Mutating a helical minibinder against a Ligilactobacillus DUF771 protein

The target is a DUF771 domain-containing protein from Ligilactobacillus.

Target sequence: MEALQVNINHNYLNDVINQIFKTSLEGVTWDINEFRKHCCSNKSAEWVRRYVILPFANEIDFDKGGWCLNPHGGKGKKQMIFAKSACEWMEENKRRIDWKGRV

Starting binder: SQLESDLRELQDAYGVIAGRLRAMQDAFAEYTREYAEVRARGDSPDLAREARQLRALIDNSRSNIARLKEFLRQLERMMRETREAIARQ

Computed backbone of the complex, before any changes:
């Protein structure tokens, strides 16, 4: 790709815009509302805490190499989720989750 | 025309990315202020943990700010070229 022609044509423009949007999301952090929508089939925040965050807190805890800051929560503590790692973990571990659990 | 449609698409994309940049800059400033406050309060194990977590959020925000600024420059270049092509019609 020695001399990229920077001519505007519709296909090139669409490819660039799509790539920018995809790449701009890679550093995203989520609160629990965003996590439940993207990775938990829109289950309620209470459900996600009970069946995903708390049961697996020790392995997902950011301080132990995981993807969730402060999985137990607490006053004054930021509960934040690193989106890429969280979704990868969900894909790898979805069979461990009790999807029929009630709140 | 197709060129005018393309310019509108670029302008819309620019607005979305600019909004993300502003939000990330606001988060970076907030995390930085909170980090200074945590460090000033002392060195207990809880405060050390809070400081590490805030440092991680700051570093993440800084990287993303740099990336978003690159994307905006690329979009500005494409919009300029599209406007010039429209002017040549």

Every structure and binding outcome here comes from prediction, and nothing was measured.

The first variant carried D6→I, F71→G and M78→E, and its predicted hold was neither firmer nor looser, so the starting binder remained the baseline, the best design so far. On helix 1, I6 traded a hydrogen bond to target H10 for contact with I8 and N9. On helix 2, G71 gave up most of the ring's contact with target I20, T23 and S24, while E78 hydrogen-bonded to target Y12. Gains and losses may have cancelled.

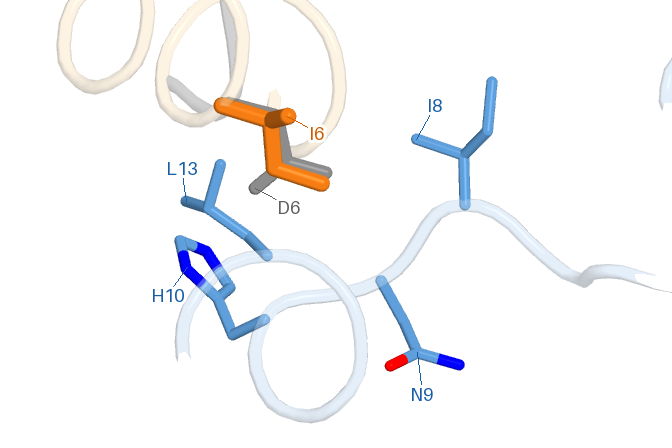
D6→I near target I8, N9, H10 and L13, with the old side chain gray, the new one orange and target residues blue. The close-ups each come from a single predicted structure, whose polar contacts are dashed; a bond that most other predictions lack is treated as absent in the text.

Bottom line on S5→E and F71→N: predicted binding was about the same, and neither was kept. Position 5 stayed off the interface. N71 touched only target I20, while binder L68 reached target S24, suggesting the aromatic ring was dispensable.

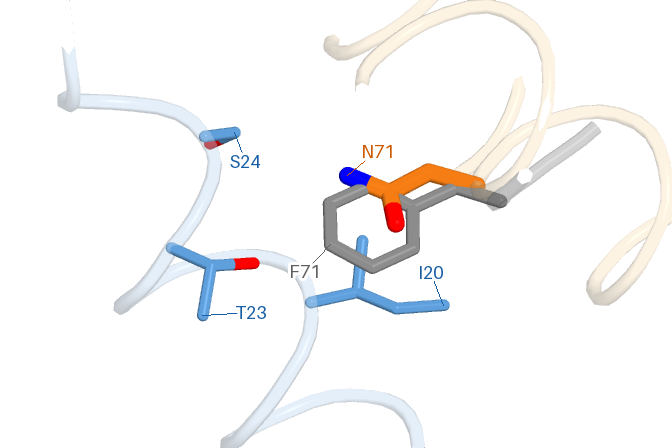
F71→N beside target I20, T23 and S24.

Summary for V16→L, R20→Y and R67→Y: a large predicted setback, with no reliable complex. Binder V16 had rested against target F21, R20 had hydrogen-bonded to target S24, and R67 had grazed target T23. Bulkier replacements may have fitted poorly, but no single cause could be separated out.

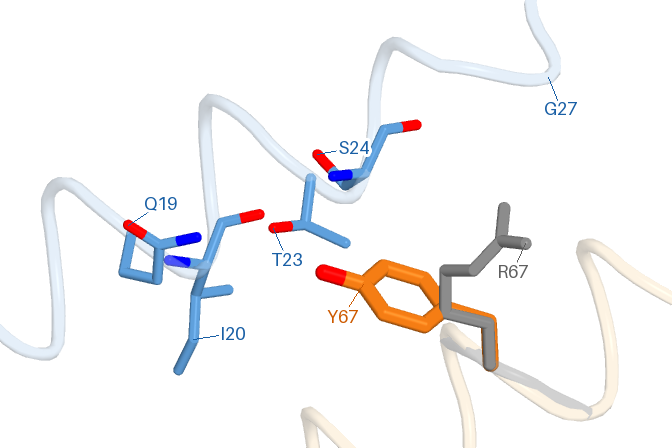
R67→Y laid onto the earlier design's pose, with target Q19, I20, T23, S24 and G27.

For D6→E, R49→E and F71→N, predicted binding was far lower, and the binder could not be placed convincingly. N71 had already been tolerated, which pointed to the glutamates. Binder D6 had bonded to target H10, and R49 had lain against target D63, where a negative charge could be repelled.

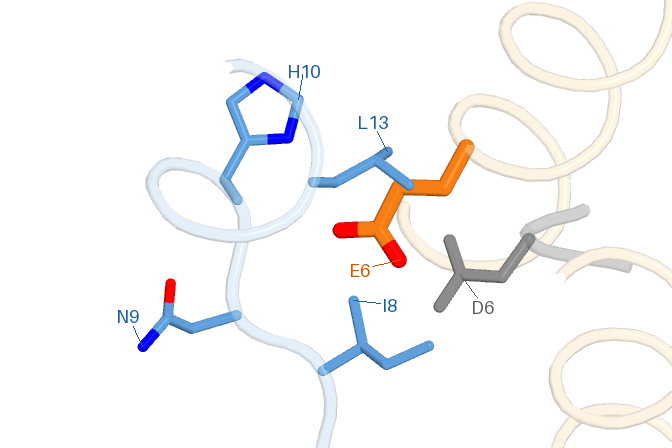
D6→E near target I8, N9, H10 and L13.

With A66→K, R67→V and F71→N in place, the binder was predicted to outbind the baseline and replaced it. N71 now hydrogen-bonded to target T23 and the backbone of I20, V67 settled against T23, and K66 made no lasting contact. Since N71 had lacked those bonds earlier, its new neighbors may have helped position it.

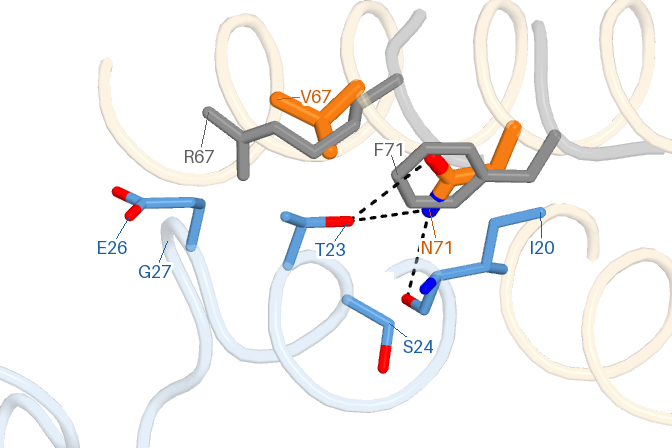
F71→N and R67→V with target I20, T23, S24, E26 and G27.

The Q2→W and E9→V variant enhanced predicted affinity and became the baseline. W2 gave up a hydrogen bond to target H10 but lay against both H10 and V6. V9 contacted target L13, which glutamate had only brushed. Nonpolar side chains plausibly suited this largely hydrophobic stretch, though neither mutation was tried alone.

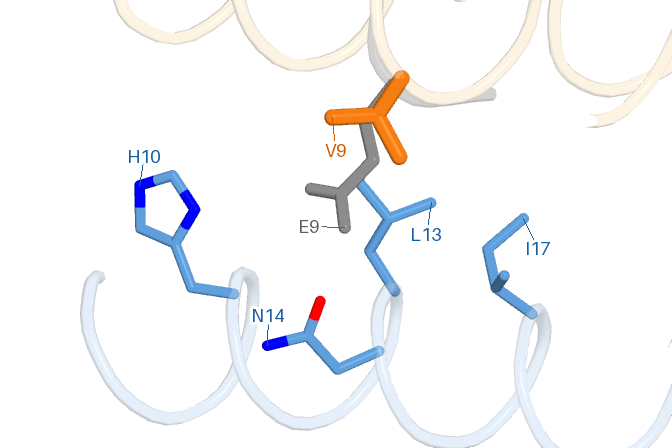
E9→V near target H10, L13, N14 and I17.

Judged against that baseline, A13→I, Y31→H and E34→D gave a much looser predicted hold. I13 touched target I17 as well as F21, but binder V9 and V16 lost their contacts, perhaps because the larger residue propped the helices apart. H31 only skimmed target K78, although D34 preserved the salt bridge to it.

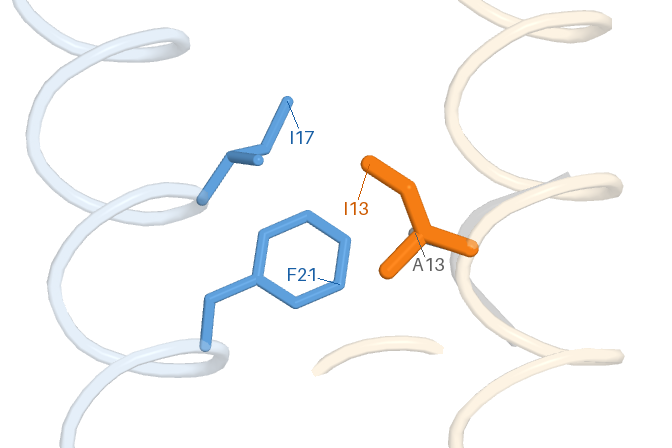
A13→I beside target I17 and F21.

Bottom line on D6→G and L10→M: much poorer predicted binding. M10 still met target L13, but G6 nearly lost it, and binder V9's contact with it disappeared. Binder R20 also lost its bond to target S24. Glycine may have both removed useful surface and loosened helix 1.

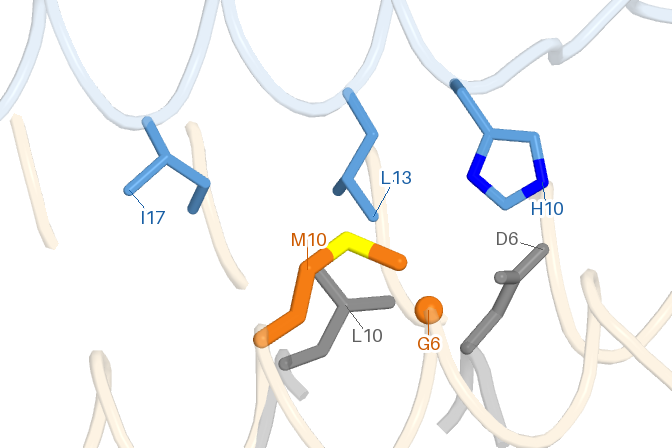
L10→M and D6→G with target H10, L13 and I17.

Summary for Q53→E, N71→A and T82→V: a major predicted setback, without a trustworthy pose. Binder Q53 had hydrogen-bonded to target D63 and N70, and glutamate would replace its amide donor with a charge matching D63. Alanine could not make N71's side-chain bonds, while T82 had been off the interface.

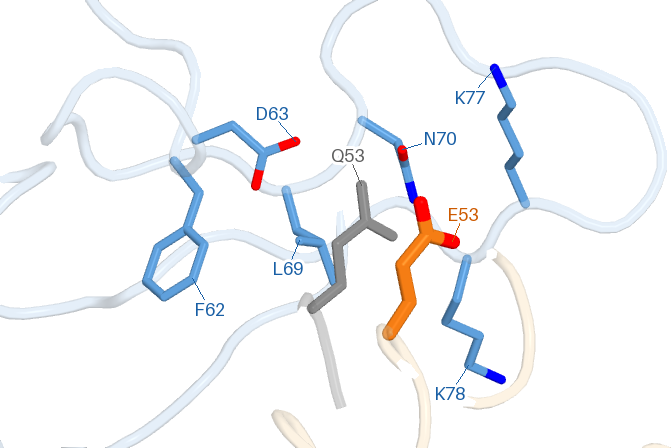
Q53→E among target F62, D63, L69, N70, K77 and K78.

For R52→V, S63→G and L75→E, predicted binding was much lower, and no dependable complex emerged. Binder R52 and S63 had been marginal contacts, whereas L75 had leaned on target I20. A charge against that hydrophobic side chain was a plausible problem, as was glycine within helix 2.

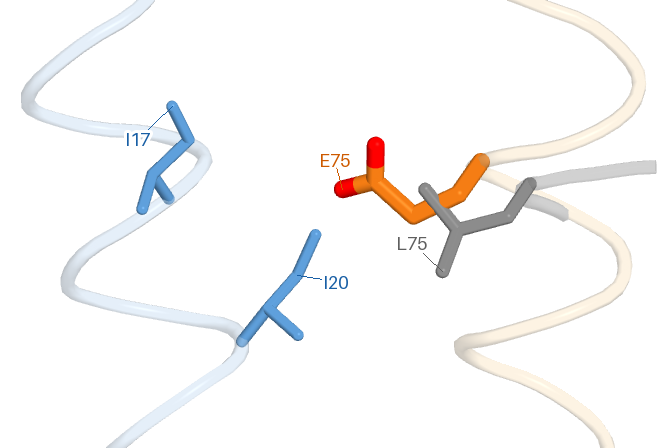
L75→E near target I17 and I20.

With W2→F, R52→E and Q53→E, the binder was predicted to underperform the baseline badly, again with no credible placement. The mutations shrank the ring that had covered target V6 and H10 and put adjacent acids near target F62 and D63, where repulsion seemed likely.

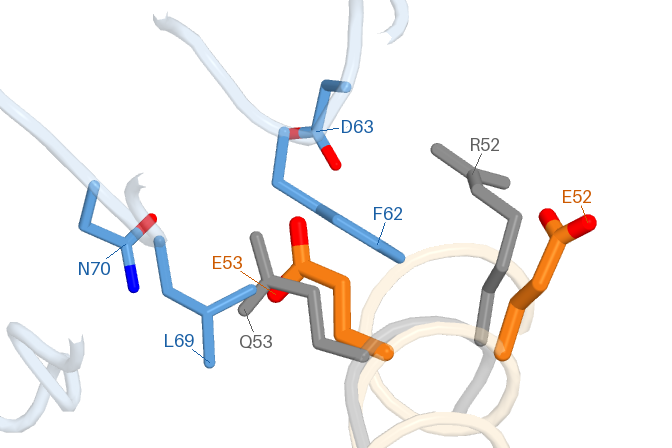
Q53→E and R52→E laid onto the earlier design's pose, with target F62, D63, L69 and N70.

The R52→M, N71→L and L75→I variant sharply reduced predicted affinity. L71 still touched target I20 but lost the hydrogen bonds there and at T23. I75 only grazed I20, and M52 made no lasting contact. Hydrophobicity alone apparently did not replace the earlier fit.

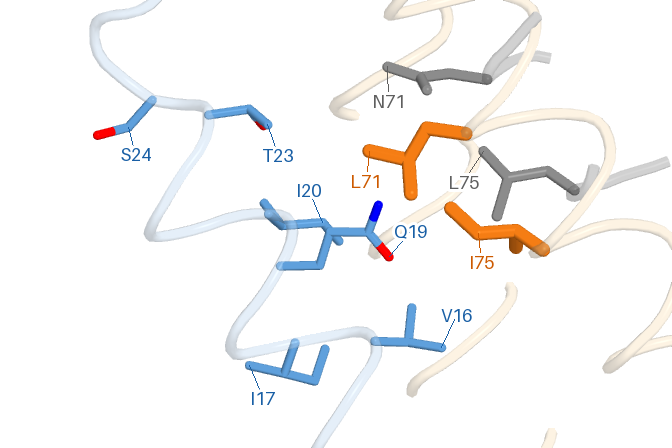
N71→L and L75→I with target V16, I17, Q19, I20, T23 and S24.

Judged against the baseline, R49→E and Q53→E left the predicted hold far looser, with no reliable pose. In this baseline, binder R49 formed a salt bridge to target D63 and Q53 hydrogen-bonded to it. Both partners became acids, and easing R49's like-charge approach to target K77 evidently did not compensate.

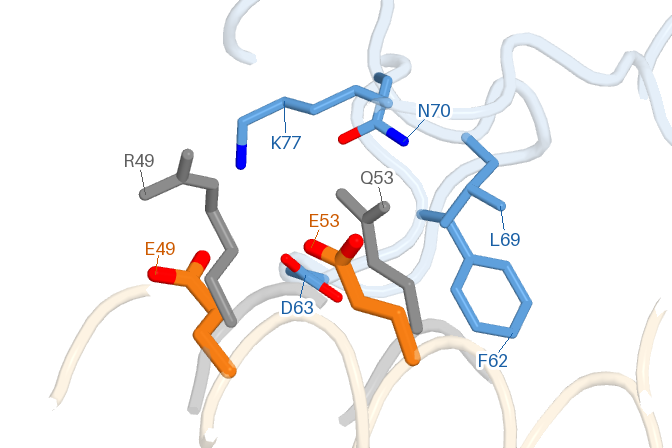
Q53→E and R49→E with target F62, D63, L69, N70 and K77.

Bottom line on M24→Q, A48→E and S61→A: improved predicted binding, and a new baseline. None of the new residues steadily touched the target. Elsewhere, binder N60 and N64 gained hydrogen bonds to the backbone of target G27 and R20 reached target L25, while Q53 and L57 shed some contacts. The benefit was presumably indirect.

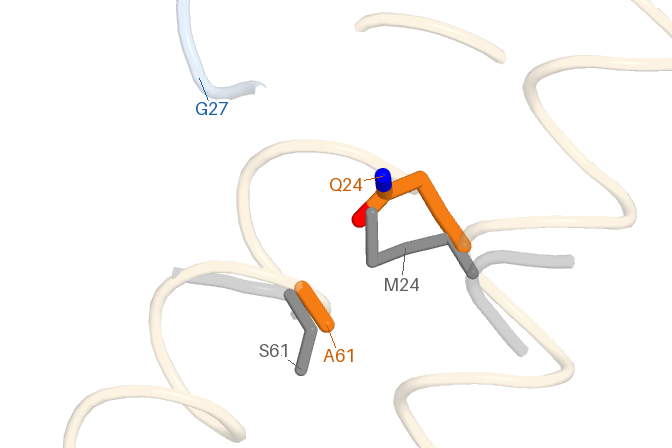
S61→A and M24→Q with target G27.

Summary for W2→Y, D6→E and R49→E: a large predicted setback, with the binder's position unresolved. W2 had touched target V6, and D6 had bonded to target H10. The acid facing target D63 was again a suspect, but E6 was never tried without E49.

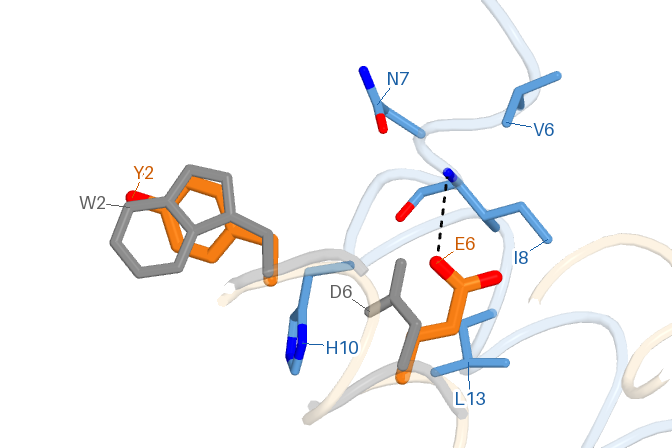
D6→E and W2→Y with target V6, N7, I8, H10 and L13.

For D6→N, V16→I and R49→H, predicted binding was far lower. N6 lost the bond to target H10, while I16 stayed against target F21. H49 hydrogen-bonded to target D63, but binder Q53 stopped doing so. These modest shifts did not fully explain so large a drop.

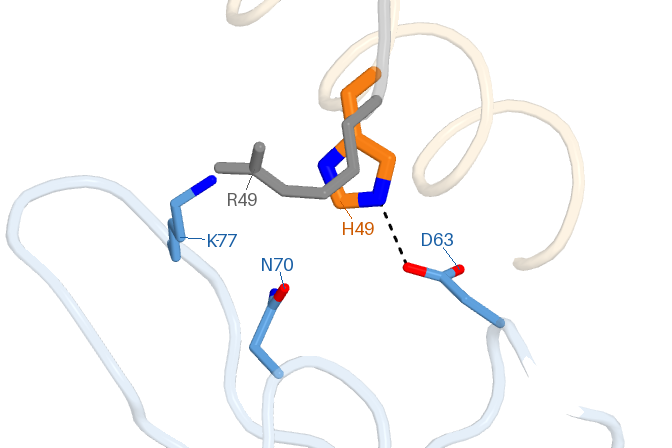
R49→H near target D63, N70 and K77.

With V16→T, A56→G and V67→A, the binder was predicted to fall well short of the baseline. T16 still met target F21, but binder A13 no longer did. G56 almost lost target F62, and A67 shifted from target T23 to E26. Trimming these small nonpolar contacts probably loosened the fit.

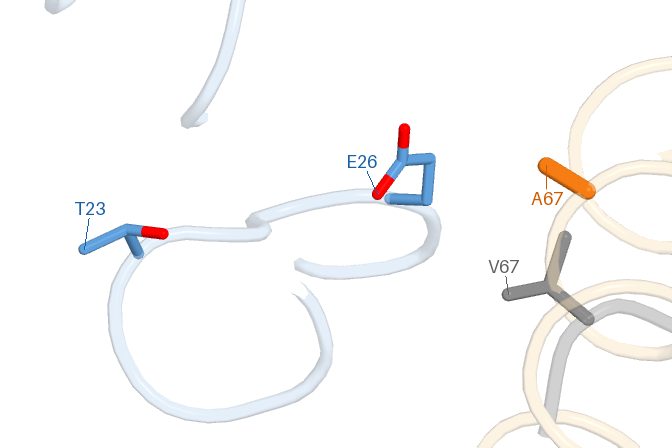
V67→A near target T23 and E26.

The best design carried Q2→W, E9→V, M24→Q, A48→E, S61→A, A66→K, R67→V and F71→N, and was predicted to bind far better than the start, with a confidently modelled interface.

Final binder: SWLESDLRVLQDAYGVIAGRLRAQQDAFAEYTREYAEVRARGDSPDLEREARQLRALIDNARSNIKVLKENLRQLERMMRETREAIARQ

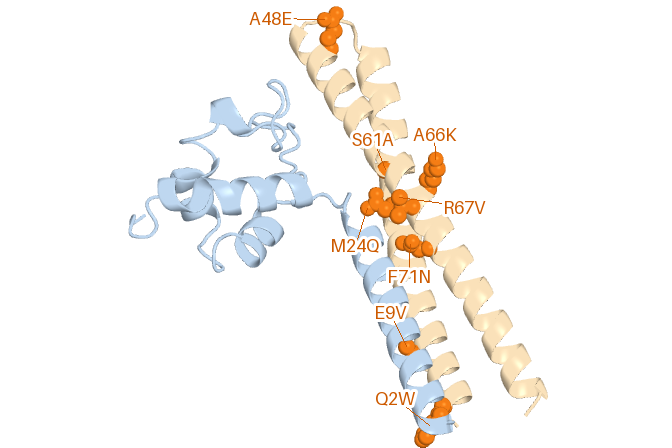
The whole final complex, with the target pale blue, the binder pale orange and side chains that differ from the start as orange spheres.

The predictions favored nonpolar cover for the target's V6, L13, V16, I17, I20 and F21, supplied by binder W2, L10, A13, V16, I17, L75 and M78. Along the target's I20 to G27 stretch, they favored hydrogen bonds from binder R20, N60, N64 and N71, flanked by nonpolar V67 and L68. Binder R49 and Q53 suited target D63, with A56 and L57 against target F62 and L69, Y31 and E34 at target K78, and D6 at target H10.

The clearest thing to avoid was glutamate at binder 49 or 53, which always accompanied the loss of a credible complex. The predictions also disfavored variants replacing V16 or L75, removing the established N71 bonds, or putting glycine at 6, 56 or 63. Because mutations always came in groups, these preferences are inferences about individual positions.